Engineer: The target is a Rid family hydrolase from Actinomycetes: MTSTEILTPESTTTRIFRDEYKYAMARRIGDLIILSGQTGHNADMSLSPEVGVQVNIAFDNIGAVLTAAEVGWDDVDLIRSYHVVPAGENTIPEESFNAVHELLSEKMPNHLPAWSAIGVAGLGAPGMLIEVEVVAHA

The binder is a nanobody, numbered sequentially along its chain, and it starts as: QVQLQESGGGLVQAGGSLRLSCAASGSVDNLKGMGWYRQAPGKQRELVAVIINGNAYYADSVKGRFTISRDNAKNTVYLQMDSLRPEDTAVYYCNAFEGIFFEVSYWGQGTQVTVSS

Computed backbone of the complex, before any changes:
């Protein structure tokens, strides 16, 4: 069984992630395609303060990785979405949850992946509001 | 806590060159990197070039034409812009950051670069 890196189209962001932060956008092992958590960062490392914009960009980034892996949204088996919960609160903000739910429905209108939505105190950098982890099959 | 002062902008003919400078002052010991963004009217701000741990990274639109360098002793970053095009017209912002994901960012006030055809 081999494990290979899935190479996405290069951007400044993906080069920095690989070279400075030392992780791949995805790996293939057998029939499984395992994506690193995708964030709301643009190709130039900019990050919107609006969660809806971050969610849209995260899903665009997922789509780009799926395309590089030669699979589609209907091949997605597992989704874990990690949502920042503001201090003093204990549930996922409705705006954040609804933004992800709407995009799942749009991208996979006839396919139901396994999905966990998880509230977290914080993500890898200040200003990150959402990160989405995906597993797909070839 | 970190102040950034850009200089070197101006008006230049297409095909010409400019060199931007940005000096960082204040609490500079924790900076992981410095770089340049630009913003044209009606567009989002975009990364032009950045130095992280001595390694240079460029936007595809400027690769081969722009060169970023840093003088660590002066905490100053430079952007040499060659073969300028009208599409390079923008306000150029110096950026500095302390964290591995560009968190704790500092921004200059910007310097205008105008490239006439």
């Amino acid at each position: 069984m081999t494990s290979t890196e899935i190479l996405t189209p290069e951007s400044t962001t993906t080069r920095i992630f690989r070279d400075e932060y030392k992780y791949a956008m995805a790996r293939r092992i057998g029939d499984l395609i395992i994506l690193s958590g995708q964030t709301g960062h643009n190709a130039d490392m900019s990050l919107s303060p609006e969660v809806g914009v971050q969610v849209n960009i995260a899903f665009d980034n997922i789509g780009a990785v799926l395309t590089a892996a030669e699979v589609g949204w209907d091949d997605v088996d597992l989704i874990r979405s990690y949502h920042v919960v503001p201090a003093g609160e204990n549930t996922i903000p409705e705006e954040s949850f609804n933004a992800v739910h709407e995009l799942l429905s749009e991208k996979m209108p006839n396919h139901l992946p396994a999905w966990s939505a998880i509230g977290v105190a914080g993500l890898g950098a200040p200003g990150m509001l959402i990160e989405v982890e995906v597993v797909a099959h070839a | 806590q970190v102040q950034l002062q850009e200089s070197g902008g101006g008006l230049v003919q297409a095909g010409g060159s400019l060199r931007l400078s940005c000096a960082a002052s204040g609490s500079v010991d924790n900076l992981k990197g410095m770089g340049w963004y630009r913003q044209a009217p009606g567009k989002q701000r975009e990364l032009v070039a950045v130095i992280i741990n001595g390694n240079a990274y460029y936007a595809d639109s400027v690769k081969g034409r722009f060169t970023i360098s840093r003088d660590n002793a002066k905490n100053t970053v430079y952007l040499q812009m060659d073969s300028l095009r009208p599409e390079d017209t923008a306000v150029y912002y110096c950026n500095a950051f302390e964290g591995i994901f560009f968190e704790v960012s500092y921004w200059g006030q910007g310097t205008q670069v105008t490239v006439s055809s």

How does it sit on the target?

Analyst: It has no reliably predicted placement. All structures and binding outcomes here are predictions, with no affinity measurements behind them.

Engineer: What does Ile52Asp, in CDR2, do?

Analyst: Without a dependable pose, Ile52 has no assignable partners. Predicted affinity decreases. The variant cannot be placed either, so contacts do not explain the cost of trading a hydrophobic side chain for an acid. Ile52 stays.

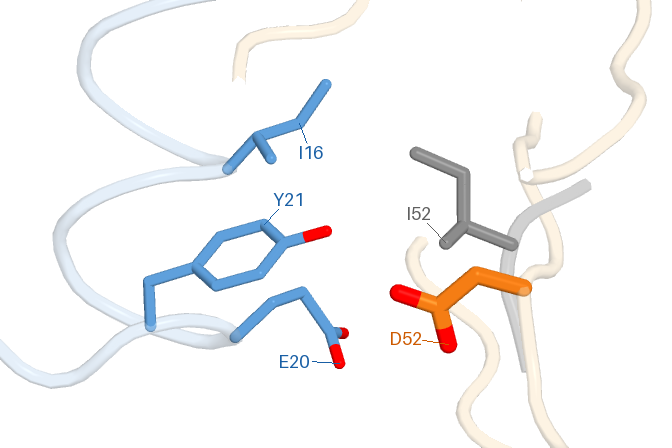
Ile52Asp is shown with target Ile16, Glu20 and Tyr21, with the old side chain gray, the new one orange and target residues blue. The close-ups each come from a single predicted structure, whose polar contacts are dashed; the text follows the consensus of the predictions, so the two can differ.

Engineer: And Ile100Arg, in CDR3?

Analyst: Ile100 likewise has no defined contacts. Predicted affinity increases, and this becomes the working design. A pose emerges in which the backbone of Arg100 hydrogen-bonds to target Tyr21. Since that bond uses the backbone, the side chain's role is uncertain; a long polar residue may simply suit this loop position better.

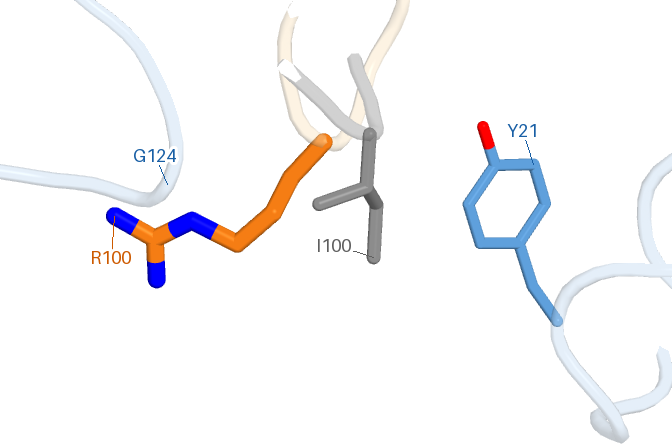
Ile100Arg is shown with target Tyr21 and Gly124.

Engineer: What about Ile52Lys?

Analyst: In the working design, Ile52 rests against Ile16 and Glu20 in a helical stretch of the target. Predicted affinity decreases sharply, and the placement becomes unreliable. Lysine might seem a natural partner for the glutamate, but both charges have now fared poorly here, suggesting that the position needs nonpolar packing. Ile52 is retained.

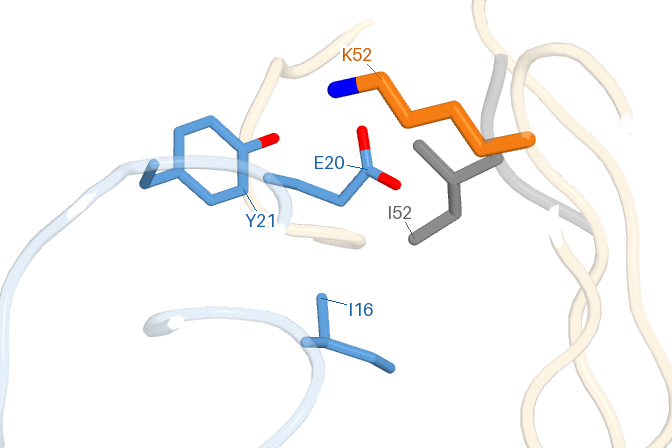
Ile52Lys is laid onto the earlier design's pose, with target Ile16, Glu20 and Tyr21.

Engineer: How does Phe102Trp fare in CDR3?

Analyst: Phe102 lies against target Ile16, Tyr21 and Met45. Predicted affinity is essentially unchanged. Tryptophan keeps only Met45, while its neighbours adjust: Arg100 gains packing with target Tyr21, and Phe101 exchanges target Gly124 for Phe17 and Met45. The gains and losses may cancel, and the working design keeps phenylalanine.

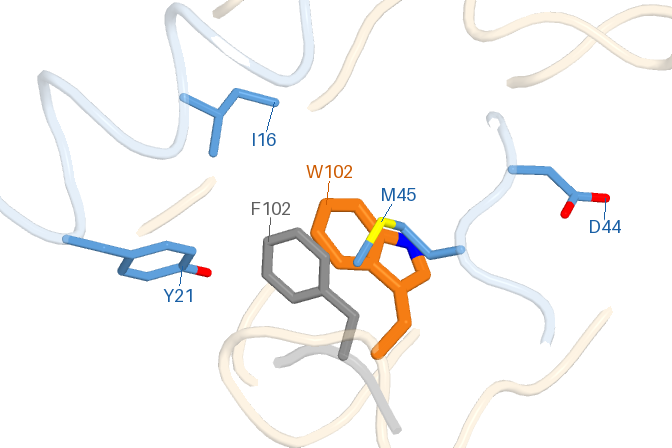
Phe102Trp is shown with target Ile16, Tyr21, Asp44 and Met45.

Engineer: What happens with Ala59Leu, in CDR2?

Analyst: Ala59 only grazes target Thr12. Predicted affinity holds about steady. Leucine makes the same marginal contact, so its extra bulk apparently finds nothing to fill. The substitution is not carried forward.

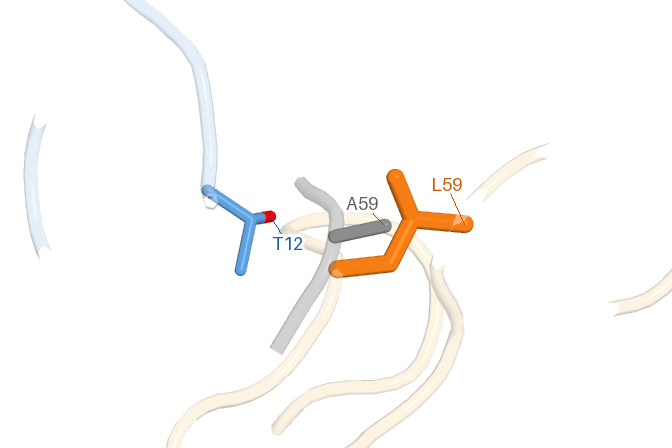
Ala59Leu is shown with target Thr12.

Engineer: And Tyr57Phe/Tyr58Glu/Arg100Gln/Phe102His together?

Analyst: In CDR2, Tyr57 packs against target Ile16, Asp19 and Glu20 and hydrogen-bonds to Glu20, while the backbone of Tyr58 bonds to target Thr12 and Arg15. In CDR3, Arg100 has its backbone bond to target Tyr21, and Phe102 its hydrophobic contacts. There is a large decrease in predicted affinity, and no trustworthy pose remains. Losing the Tyr57 hydroxyl or making position 102 more polar could contribute, but no single substitution can be blamed. None is kept.

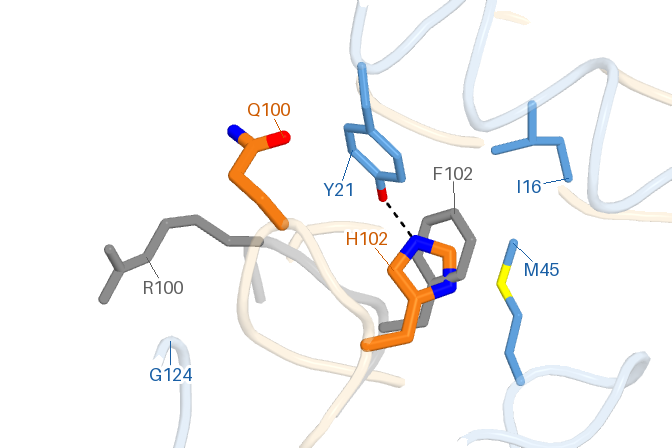
Arg100Gln/Phe102His is shown with target Ile16, Tyr21, Met45 and Gly124.

Engineer: What does Phe102Lys do alone?

Analyst: It replaces the ring that meets target Ile16, Tyr21 and Met45. Predicted affinity decreases, and the binder has no clear placement. Since tryptophan is tolerated, this largely nonpolar patch probably prefers a broad hydrophobic ring to a flexible charged chain. Phe102 stays.

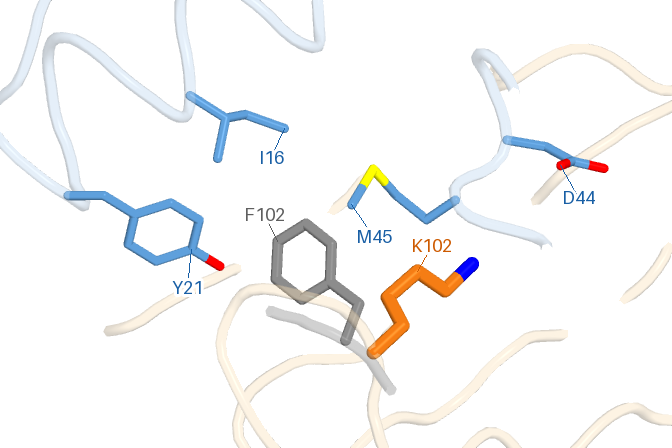
Phe102Lys is shown with target Ile16, Tyr21, Asp44 and Met45.

Engineer: What about Glu103Gly, next along CDR3?

Analyst: Glu103 sits against Ala125 and Pro126 in a target loop. Predicted affinity increases greatly, making this the working design. Glycine only brushes Ala125, but the neighbouring contacts reorganize. Binder Phe101 leaves target Gly124 and gains Ile16 and Phe17. Arg100 trades its backbone bond to target Tyr21 for packing against it, and Phe102 loses contact with that tyrosine. Glycine's flexibility may let the aromatic residues settle better, and removing a charge from beside nonpolar residues may also help.

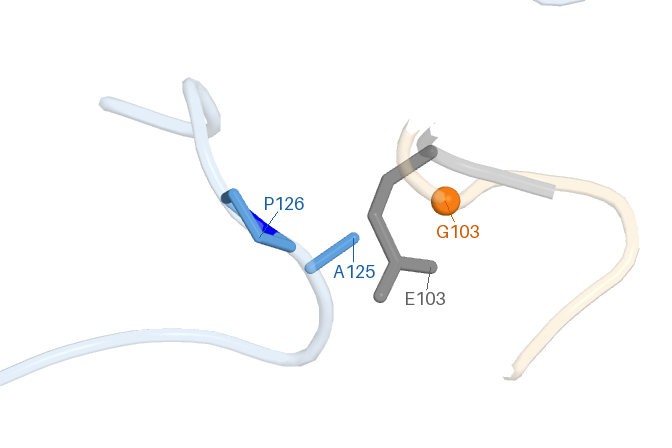
Glu103Gly is shown with target Ala125 and Pro126.

Engineer: How does Phe102His behave on that background?

Analyst: Phe102 now contacts target Phe17, His41 and Ala125, and its backbone hydrogen-bonds to His41. The design shows decreased predicted affinity. Histidine packs against target Phe17, His41 and Met45 but lacks the backbone bond. The salt bridge from framework Arg45 to target Asp44 also disappears, as does the packing of Arg100 against target Tyr21. A smaller, more polar ring seems to seat the loop less well, so phenylalanine remains.

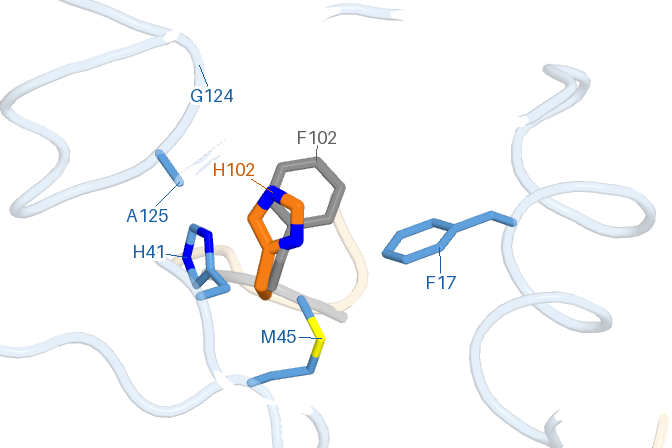
Phe102His is shown with target Phe17, His41, Met45, Gly124 and Ala125.

Engineer: Back in CDR2, what does Tyr57Leu do?

Analyst: Tyr57 lies across target Ile16, Asp19 and Glu20, with a hydrogen bond to Glu20. Predicted affinity decreases steeply, and the pose is no longer dependable. Leucine offers neither a flat ring nor a hydroxyl; either loss could matter, and this design cannot separate them. The tyrosine is kept.

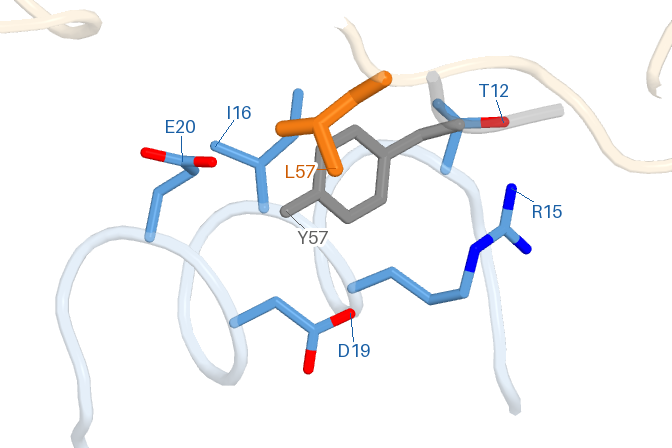
Tyr57Leu is shown with target Thr12, Arg15, Ile16, Asp19 and Glu20.

Engineer: And Asn55Gly, in the same loop?

Analyst: Asn55 also hydrogen-bonds to target Glu20. The decrease in predicted affinity is large. Glycine hardly reaches the glutamate, and CDR3 loses hydrogen bonds too, from Arg100 to the backbone of target Gly124 and from the backbone of Phe102 to target His41. The asparagine may therefore help position the whole binder, and it stays.

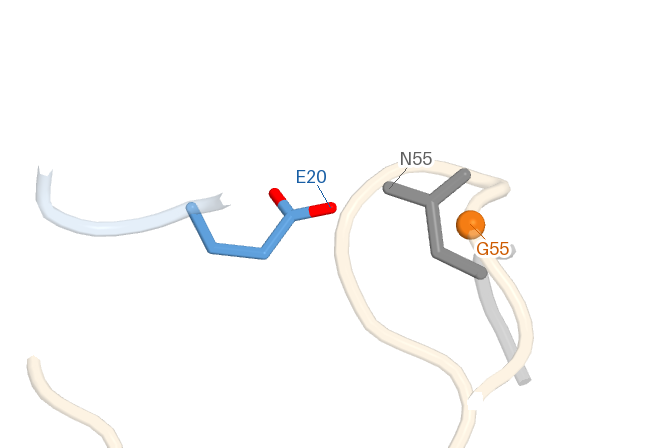
Asn55Gly is shown with target Glu20.

Engineer: What comes of Ile52Val/Asn53His/Tyr58Arg/Ser105Gln?

Analyst: In CDR2, Ile52 touches target Ile16 and Glu20, Asn53 hydrogen-bonds to that glutamate, and the backbone of Tyr58 bonds to target Thr12 and Arg15. Ser105, in CDR3, has no consistent partner. Predicted affinity increases, and all four substitutions enter the working design. Val52 and Arg58 preserve their predecessors' contacts. His53 keeps the Glu20 bond and adds packing against target Tyr21, while Gln105 reaches target Met45. Adding contact while retaining the existing bonds is a plausible reason, though this design alone cannot apportion credit.

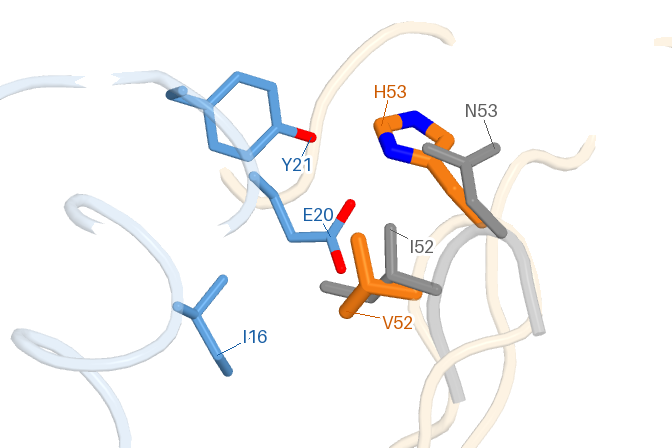
Ile52Val/Asn53His is shown with target Ile16, Glu20 and Tyr21.

Engineer: How about Asn55Tyr/Tyr57Ser/Ala59Val/Phe101Pro?

Analyst: Asn55 and Tyr57 both bond to target Glu20, Tyr57 also packs along the helix, and Ala59 skims target Thr12. Phe101 nestles among target Ile16, Phe17, Tyr21 and Met45, with a backbone bond to Tyr21. Predicted affinity decreases greatly, leaving no credible pose. The set removes hydrogen-bonding side chains and well-packed rings, and proline restricts the backbone and lacks an amide hydrogen. Any of these could be responsible, and the working design is unchanged.

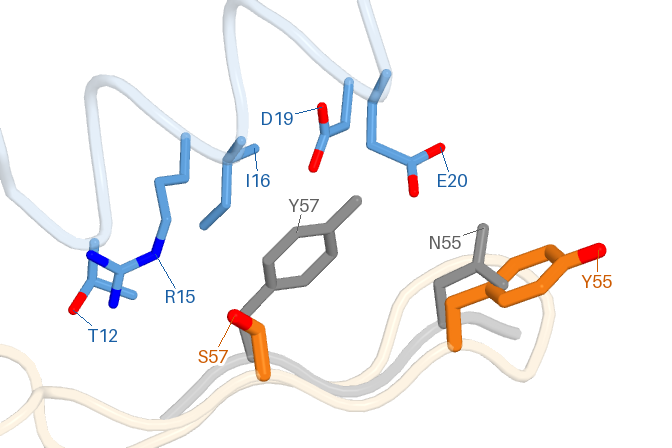
Asn55Tyr/Tyr57Ser is laid onto the earlier design's pose, with target Thr12, Arg15, Ile16, Asp19 and Glu20.

Engineer: What does Val50Ile do in CDR2?

Analyst: Val50 makes only glancing contact with target Ile16. Predicted affinity stays about level. Isoleucine's contact is just as faint, though others shift. Phe101 exchanges target Ile16 for Tyr23, and Phe102 gains target Ile16 and Met45. Arg58 loses its backbone bond to target Thr12, and Arg100 its packing against target Tyr21. These shifts appear to balance, and Val50 is retained.

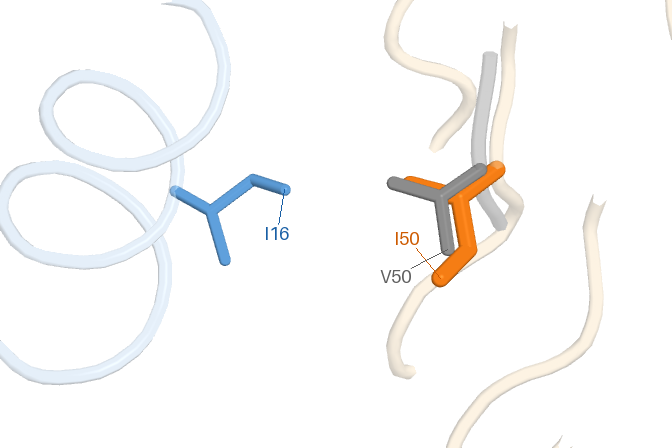
Val50Ile is shown with target Ile16.

Engineer: And Arg58Tyr, which restores the starting residue?

Analyst: Arg58 bonds through its backbone to target Thr12 and Arg15. With tyrosine, predicted affinity decreases. Those bonds persist, but framework Trp107 loses contact with target Asp44. The reversal indicates that arginine contributes in this background, although its local contacts do not explain why. Arg58 stays.

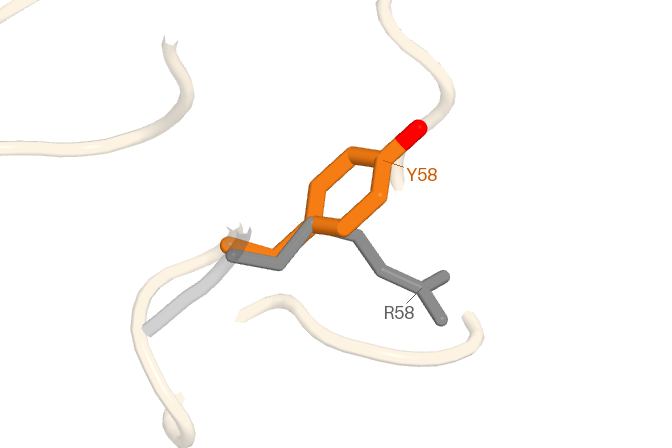
Arg58Tyr is shown with no target residue close enough to be drawn.

Engineer: Which design is best overall?

Analyst: It carries Ile52Val/Asn53His/Tyr58Arg/Ile100Arg/Glu103Gly/Ser105Gln. Its predicted affinity is greatly increased over the start, and its interface is modelled with moderate confidence. Its sequence is: QVQLQESGGGLVQAGGSLRLSCAASGSVDNLKGMGWYRQAPGKQRELVAVIVHGNAYRADSVKGRFTISRDNAKNTVYLQMDSLRPEDTAVYYCNAFEGRFFGVQYWGQGTQVTVSS

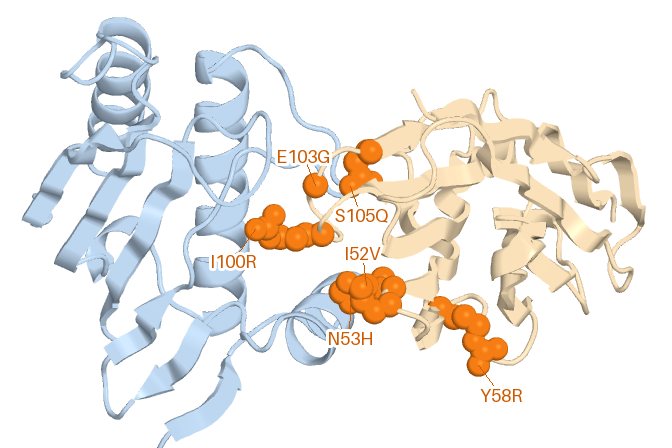
The final complex is shown with the target pale blue, the binder pale orange and the side chains that differ from the start as orange spheres.

Engineer: What does this target want from a binder?

Analyst: The predictions favor a CDR2 that surrounds target Glu20 with hydrogen bonds from His53, Asn55 and Tyr57. Position 52 suits a branched nonpolar residue, valine or isoleucine, against target Ile16, and position 58 does better with arginine than tyrosine.

In CDR3, they favor large hydrophobic rings at 101 and 102, covering target Ile16, Phe17, Tyr21, His41 and Met45, flanked by arginine at 100 and glycine at 103. Binder Val104 and Gln105 extend the contact to target Pro126 and Met45. The framework adds salt bridges from Arg45 to target Asp44 and from Asp60 to target Arg15, though no substitution tests them.

The predictions disfavor either charge at binder position 52, lysine or histidine at 102, leucine at 57 and glycine at 55, while extra bulk at 50 or 59 brings no evident gain. Glycine's value depends on what it replaces: it is favored over an acid beside a nonpolar target loop, and disfavored where it removes a hydrogen bond to target Glu20.